# Designing a minibinder against Sebaldella CheW

The target is CheW protein from Sebaldella: MKLVKKYLVFEAGEELYGIELKYVLKIKNNAKFYELPALGKDYPGVIHFDNRFIPVAGYGGEKPGNNEANAALILRYRTNEFSIFVKNVFDIYEFENMEMTEETAKDFYIDGRVVKLINLEEFIGG

The starting minibinder: EEEESEFSFEFDDDDDEEGDEGEEDAVQLLKDAAEAAAEQFVSAISGLRGGPMSEKDIKTIKRQLILFALAILQQ

A model of the two together, with the target as the first chain:
Amino acid sequence: MKLVKKYLVFEAGEELYGIELKYVLKIKNNAKFYELPALGKDYPGVIHFDNRFIPVAGYGGEKPGNNEANAALILRYRTNEFSIFVKNVFDIYEFENMEMTEETAKDFYIDGRVVKLINLEEFIGG
Amino acid sequence: EEEESEFSFEFDDDDDEEGDEGEEDAVQLLKDAAEAAAEQFVSAISGLRGGPMSEKDIKTIKRQLILFALAILQQ
């Protein structure tokens, strides 16, 4: 069985990542980061969106407050909303993926750079 | 606090609830919105953290979020 999925490709650090588009609620350019040390290092703070606070994950993306953290991806997985900062958002790409295979971390290249596909279940630990 | 709006009556400030007795409705609306945003966040974050936070941490986080929300809502 063939499944064609859409991925949002973004840059963080020196790597390219792909995340399935259905998990992306919004791309917010120049999102302001609000520090909350009491949350712990896995969630160093929040951004504000749509009259609510969205936690920023510290285990992915750019370091919040970094001058390379140009945009925030607001993501939803199951009932949880969280965000990550990114350096650049590239585009939406389609590629074939089989859900019954391994995480389907297939080699996908953009301009000679490998794209690492994110498995959100591993990303959140759930 | 599931009451309707209170901008109809100033006499409701005699209520024996823990609510405010003030007549500064705009200030109270800002405080209520900031509190609501903080409460919503604390409720939502426990699912992401994989467990509950201590009461001390919850109070610290709520206080900080309320301050952020007040600053944002006054822009």
């Amino acid at each position: 069985m063939k499944l064609v999925k859409k991925y949002l490709v973004f840059e963080a650090g020196e790597e390219l990542y792909g995340i399935e588009l259905k998990y992306v609620l919004k791309i917010k350019n120049n999102a302001k980061f609000y520090e909350l040390p009491a949350l712990g290092k896995d969630y160093p703070g929040v951004i504000h969106f749509d009259n609510r606070f969205i936690p920023v994950a510290g285990y992915g993306g750019e370091k919040p407050g970094n001058n390379e953290a140009n945009a925030a991806l607001i993501l939803r997985y199951r009932t949880n909303e969280f965000s990550i900062f990114v350096k650049n958002v590239f585009d939406i790409y389609e590629f074939e993926n089989m859900e019954m295979t391994e995480e389907t971390a297939k080699d996908f290249y953009i301009d000679g750079r490998v794209v690492k596909l994110i498995n959100l279940e591993e990303f959140i630990g759930g | 606090e599931e009451e309707e709006s209170e901008f109809s009556f100033e006499f409701d400030d005699d209520d024996d609830e823990e609510g405010d007795e003030g007549e500064e409705d705009a200030v109270q609306l800002l405080k209520d919105a900031a509190e609501a945003a903080a409460e919503q966040f604390v409720s939502a974050i426990s699912g992401l953290r994989g467990g509950p936070m201590s009461e001390k941490d919850i109070k610290t986080i709520k206080r900080q979020l309320i301050l952020f929300a007040l600053a944002i809502l006054q822009q």

Every structure and every effect on binding described here is computed, not measured.

## T60K and F68A

The predicted affinity of the T60K, F68A variant comes out far behind the starting design. In the binder's second helix, F68 lies against target Y34, L36 and F53, and alanine no longer reaches L36. K60 also loses threonine's faint touch on target A38. Removing a large hydrophobic ring is a plausible cost, though either change could contribute.

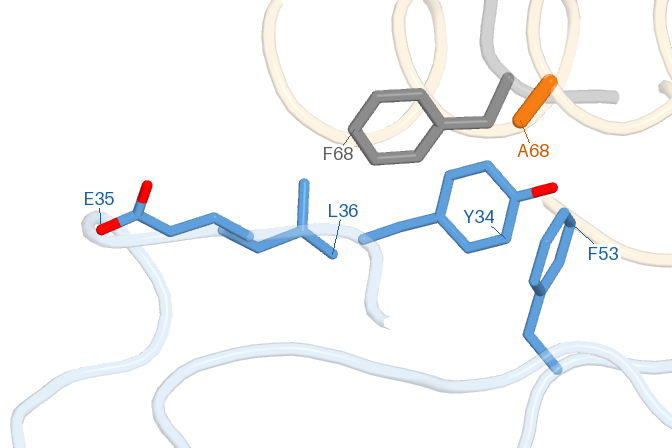
Binder F68A beside target Y34, L36 and F53, with the old side chain gray, the new one orange and target residues blue. Throughout, dashed lines are the polar contacts of just the one model drawn; only those that persist from model to model count as bonds in the text.

## Q64W and I72T

With Q64W and I72T, binding is predicted to be far looser than at the start. Binder Q64 rests on target L36, and I72 on target Y34, H48 and F53. The variant cannot be placed reliably, so we can only suspect that tryptophan crowds its site or that polar threonine suits the aromatic patch poorly.

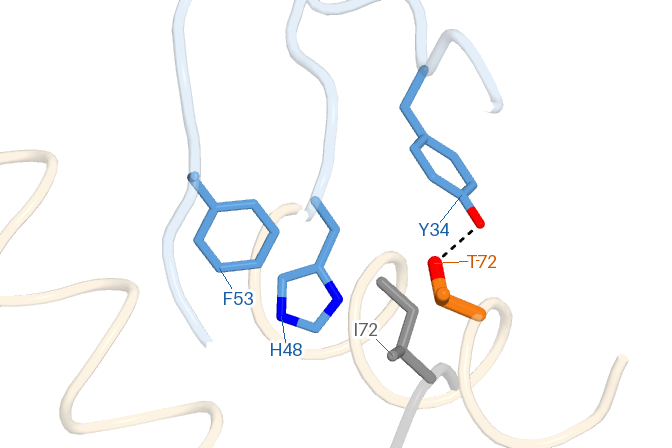
Binder I72T beside target Y34, H48 and F53.

## F41L and I61V

For F41L with I61V the prediction is better binding, and both changes are kept. In the first helix, L41 covers the same target residues as phenylalanine: L39, V46, F53 and P55. V61 trades target A38 and L39 for L36. Binder I45 gains target L39 and Y43, and binder M53 gains L39, while binder L48, L65 and A69 lose contacts. Smaller side chains may let the helices settle differently.

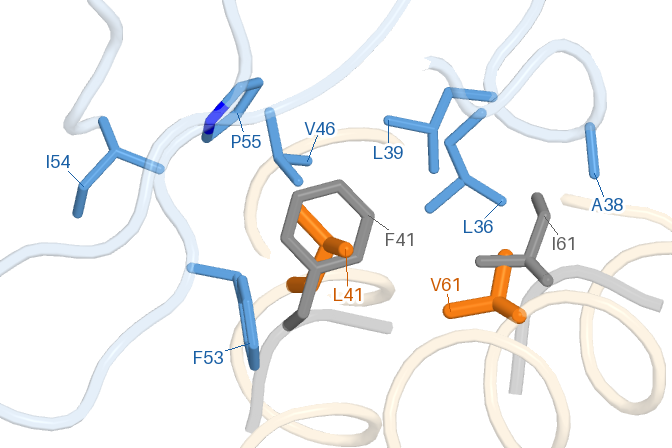
Binder F41L and I61V among target L36, A38, L39, V46, F53 and P55.

## G47S and L48S

The affinity predicted for G47S with L48S trails the best design so far by a wide margin. Binder G47 only grazes target N80, but L48 sits among target Y43, P55, N80 and F82. No reliable placement emerges, perhaps because serine is too small and polar to replace that leucine.

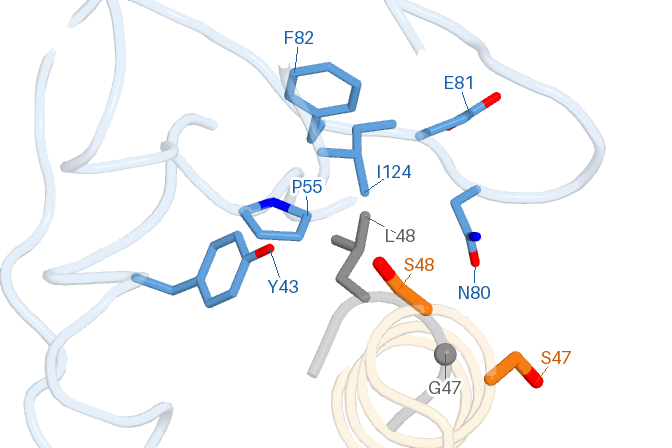
Binder L48S and G47S, laid onto the earlier pose, near target Y43, P55, N80 and F82.

## E35L and L65I

The E35L, L65I variant shows improved predicted binding and becomes the best design so far. Binder position 35 makes no lasting target contact with either side chain. I65 keeps target F53 and adds L36, while binder V61 picks up target A38 and L39. The branched isoleucine may fit this hydrophobic surface better, although an indirect effect of L35 remains possible.

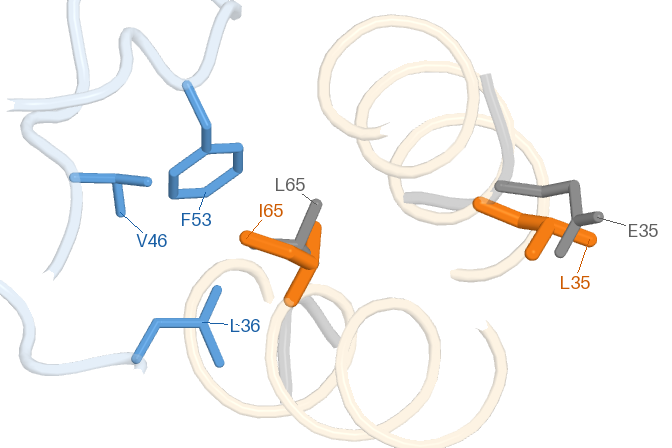
Binder L65I and E35L, with target L36, V46 and F53.

## A44K and F68A

Set against the best design so far, A44K with F68A comes out far behind in predicted affinity. Binder A44 only brushes target N80. Lysine reaches target P55, forms a salt bridge with E81 and hydrogen-bonds to the F53 backbone, but brings its positive charge near R52. Meanwhile, A68 keeps target F53 and loses Y34, L36 and V46. The new polar contacts apparently cannot offset the repulsion, the missing ring, or both.

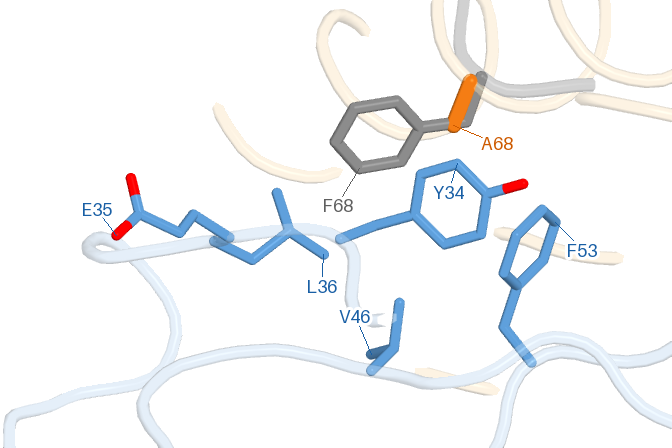
Binder F68A beside target Y34, L36, V46 and F53.

## V61I and F68S

V61I with F68S is predicted to bind far more loosely than the best design so far. Binder V61 touches target L36, A38 and L39, but the variant has no dependable bound structure to compare. Isoleucine was tolerated at 61 initially, so replacing the F68 ring with a small polar group is the likelier problem.

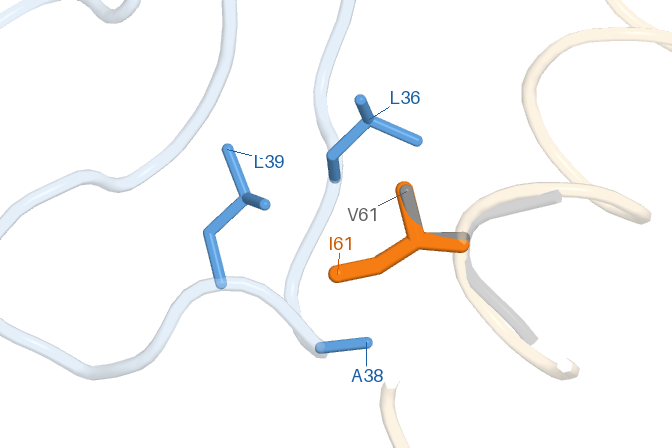
Binder V61I beside target L36, A38 and L39.

## T60K and A69Y

For T60K with A69Y, the prediction is much weaker binding. Binder K60 keeps threonine's contact with target A38, and Y69 leans on target F53, which alanine only skimmed. Yet binder V61 and I65 lose target L36, and I72 loses target Y34. The bulky tyrosine may prop the second helix away from the surface.

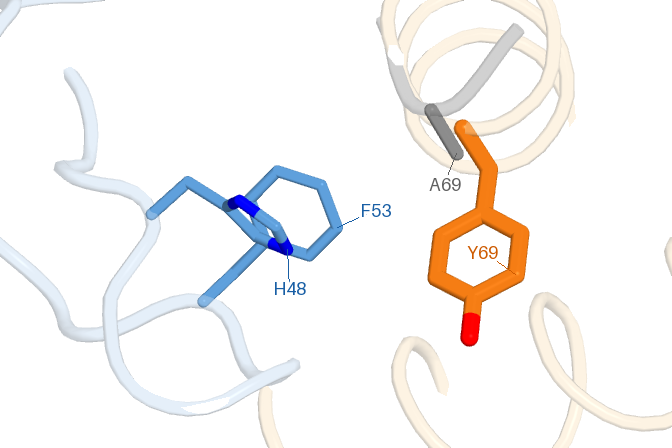
Binder A69Y beside target H48 and F53.

## A37L and I72V

The modelled affinity of A37L with I72V trails the best design so far. Binder L37 adds target R52 to alanine's contact with F53. V72 keeps target Y34 and H48 but falls short of F53, suggesting that isoleucine's extra carbon is useful.

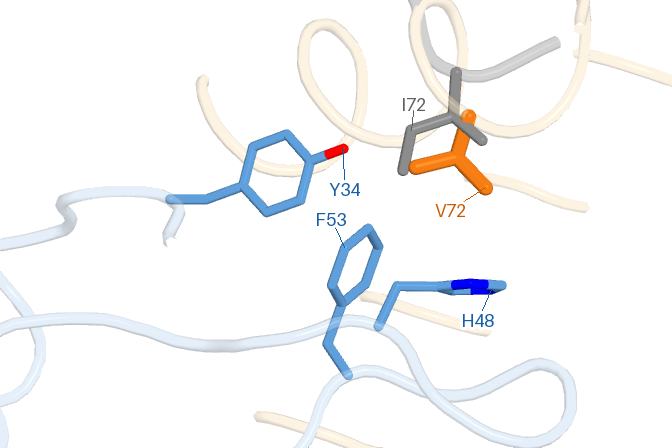
Binder I72V beside target Y34, H48 and F53.

## I45L and I72V

The I45L, I72V variant shows sharply reduced predicted binding. Both binder positions keep their target partners: L39, Y43 and P55 for L45, and Y34, H48 and, this time, F53 for V72. The losses lie elsewhere, as binder L41 and M53 leave target L39 and binder R49 leaves Y43. Side-chain shape may matter for how the neighbors sit.

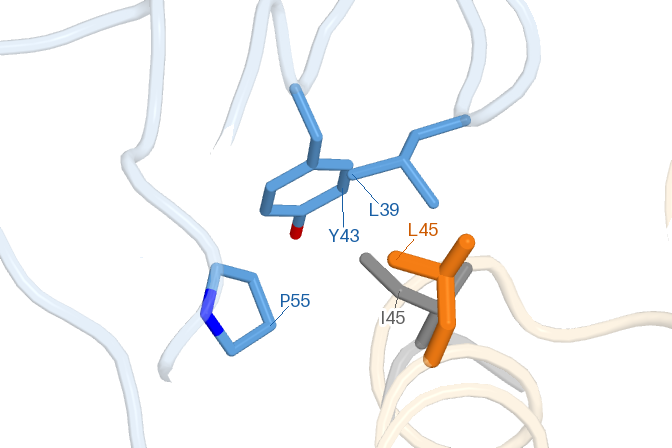
Binder I45L beside target L39, Y43 and P55.

## A44M and L48Y

The predicted affinity of A44M with L48Y comes out far behind the best design so far, and its position on the target is uncertain. Both changes add bulk near target N80, where binder L48 already nestles against Y43, P55 and F82. Crowding is a reasonable guess.

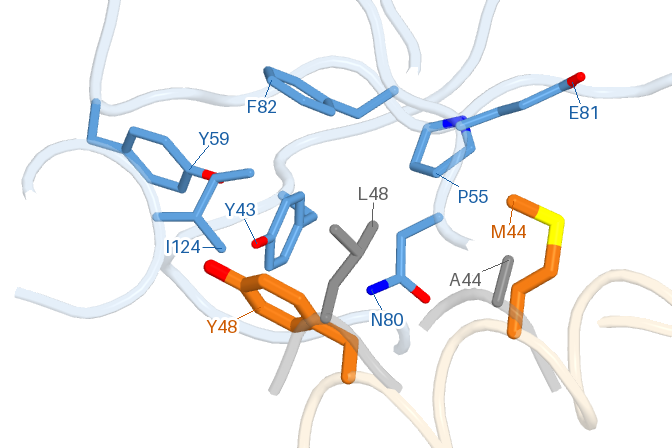
Binder L48Y and A44M, laid onto the earlier pose, near target Y43, P55, N80 and F82.

## A36R and L41A

A36R with L41A is predicted to bind more tightly than the best design so far, and both changes carry forward. Binder position 36 stays off the interface. A41 gives up target L39, V46 and P55, retaining F53, and the binder shifts. Its Q40 now lies against target R52 and F53 and hydrogen-bonds to the F53 backbone, although binder I45, L48 and D57 lose contacts. The small alanine may make room for this arrangement.

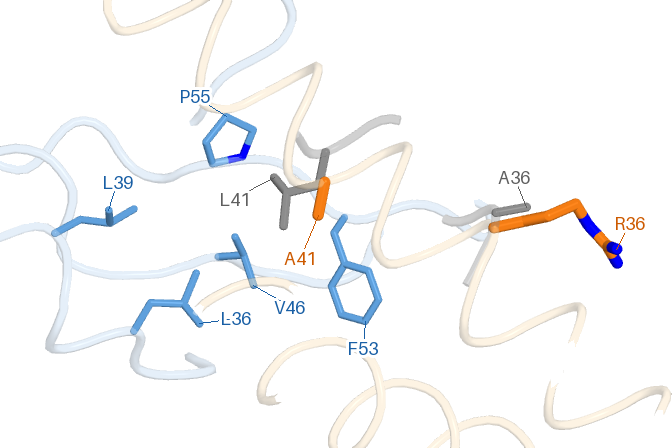
Binder L41A and A36R, with target L39, V46, F53 and P55.

## A37Q and F68M

For A37Q with F68M, the prediction is weaker binding than the best design so far. Binder Q37 adds hydrogen bonds to target H48 and the N51 backbone. However, M68 keeps target Y34 and F53 but loses E35, and binder Q40 stops resting on F53. Flexible methionine may substitute poorly for a flat ring, and hydrogen bonds often gain little when they merely replace bonds to water.

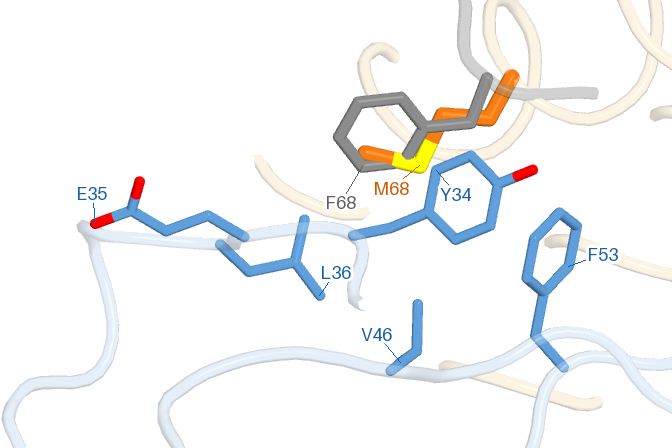
Binder F68M beside target Y34, E35 and F53.

## R49Y and F68L

The affinity expected from R49Y with F68L falls far below the best design so far. The changes replace binder R49, which lies along target Y43, and the ring against target Y34, E35 and F53. With no trustworthy placement, the contacts cannot say which matters more.

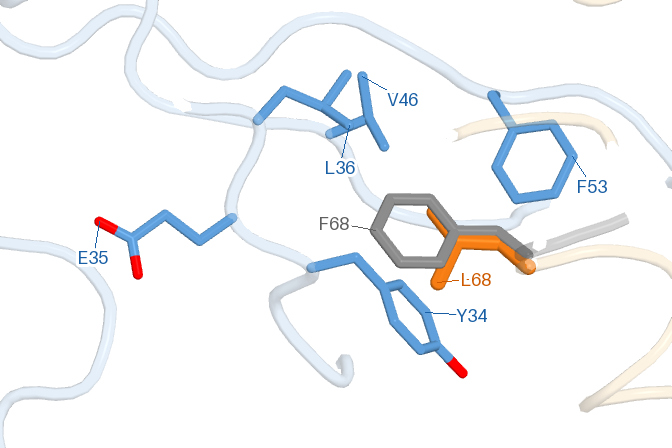
Binder F68L beside target Y34, E35 and F53.

## A41L and T60V

The A41L, T60V variant shows reduced predicted binding. Binder V60 keeps threonine's contact with target A38. L41 regains target L39, V46 and P55, and binder R49 hydrogen-bonds to the target L39 backbone, but binder Q40 loses its hold on target R52 and F53. This reversal supports the idea that a small residue at 41 lets Q40 engage.

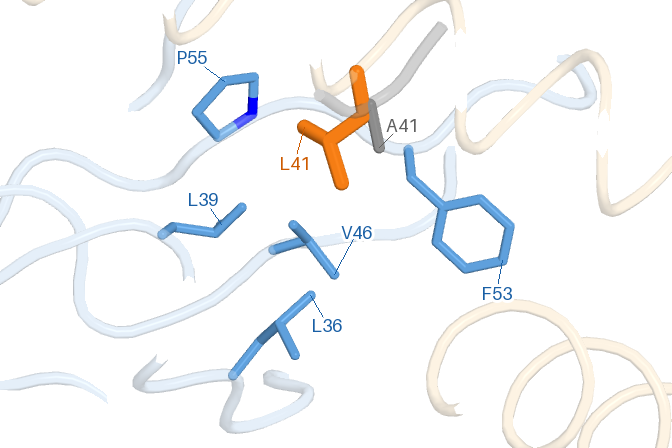
Binder A41L among target L39, V46, F53 and P55.

## L48R and Q64N

L48R with Q64N comes out far behind in predicted affinity, with no dependable bound structure. Binder L48 sits against target Y43, P55, A57 and F82, its backbone hydrogen-bonded to that of G125. A long, charged arginine probably suits this largely nonpolar site poorly, and the shorter binder N64 may miss target L36.

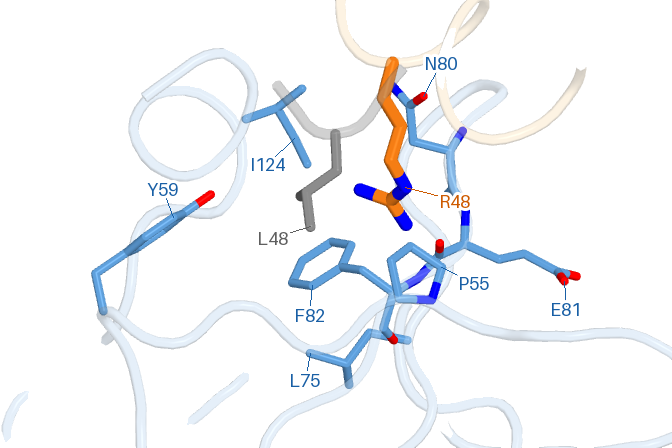
Binder L48R, laid onto the earlier pose, near target P55, Y59 and F82.

## R49Y and F68W

R49Y with F68W is predicted to be far looser than the best design so far. Binder Y49 keeps target Y43, and W68 adds target L36 and V46 to phenylalanine's partners. But binder Q40 and A41 stop resting on target F53, and binder I45 loses L39. The larger ring may gain its contacts at the first helix's expense, though Y49 could also be responsible.

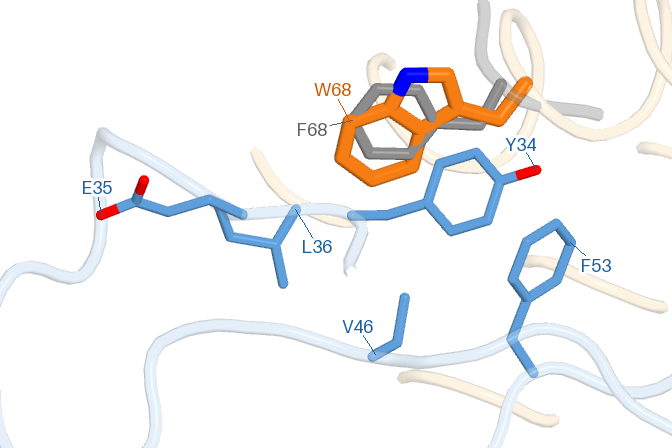
Binder F68W among target Y34, E35, L36, V46 and F53.

## L48N and R49E

For L48N with R49E, the prediction is much weaker binding, and the binder cannot be placed with confidence. Both original binder residues touch target Y43. Asparagine removes a hydrophobic side chain and glutamate reverses a charge, so either could unsettle this end of the first helix.

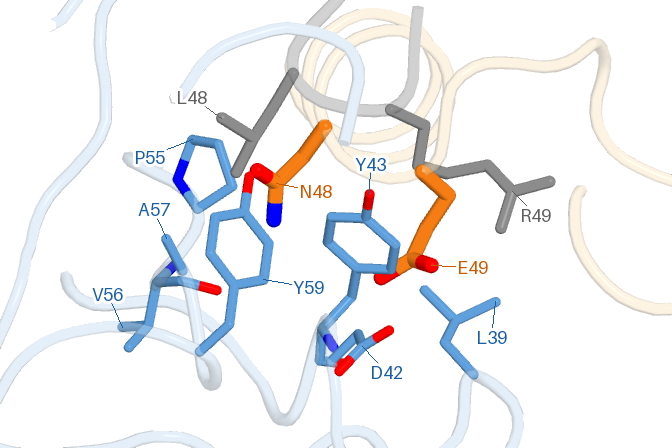
Binder L48N and R49E, laid onto the earlier pose, near target D42, Y43, P55 and A57.

## The final design

The best design overall is the A36R, L41A variant: EEEESEFSFEFDDDDDEEGDEGEEDAVQLLKDAALRAAEQAVSAISGLRGGPMSEKDIKTVKRQIILFALAILQQ

It differs from the start by E35L, A36R, F41A, I61V and L65I. It is predicted to bind far better, with a confidently modelled interface.

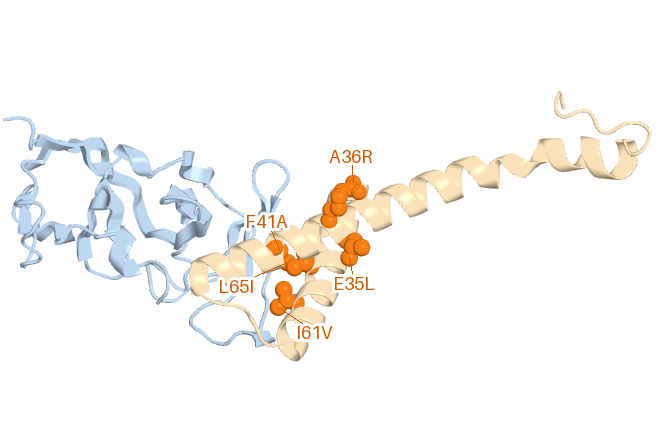
The final complex, with the target pale blue, the binder pale orange and the changed side chains as orange spheres.

## What this target wants

The predictions favor two helices presenting well-fitted hydrophobic side chains. On the second helix, binder I65, F68 and I72 surround target F53 and extend toward Y34, L36 and H48, while V61 meets L39. On the first, binder I45 covers target L39 and P55, L48 fills the site by Y43, P55 and F82, and R49 lies along Y43. Between these patches, they favor alanine at binder 37, 41, 44 and 69, with Q40 hydrogen-bonded to the target F53 backbone.

They disfavor replacing binder F68 or L48, shortening I72, and adding bulk at the alanine positions, even when it creates new contacts. Since every variant carries paired changes, these preferences are inferred, most firmly where a position is tested repeatedly.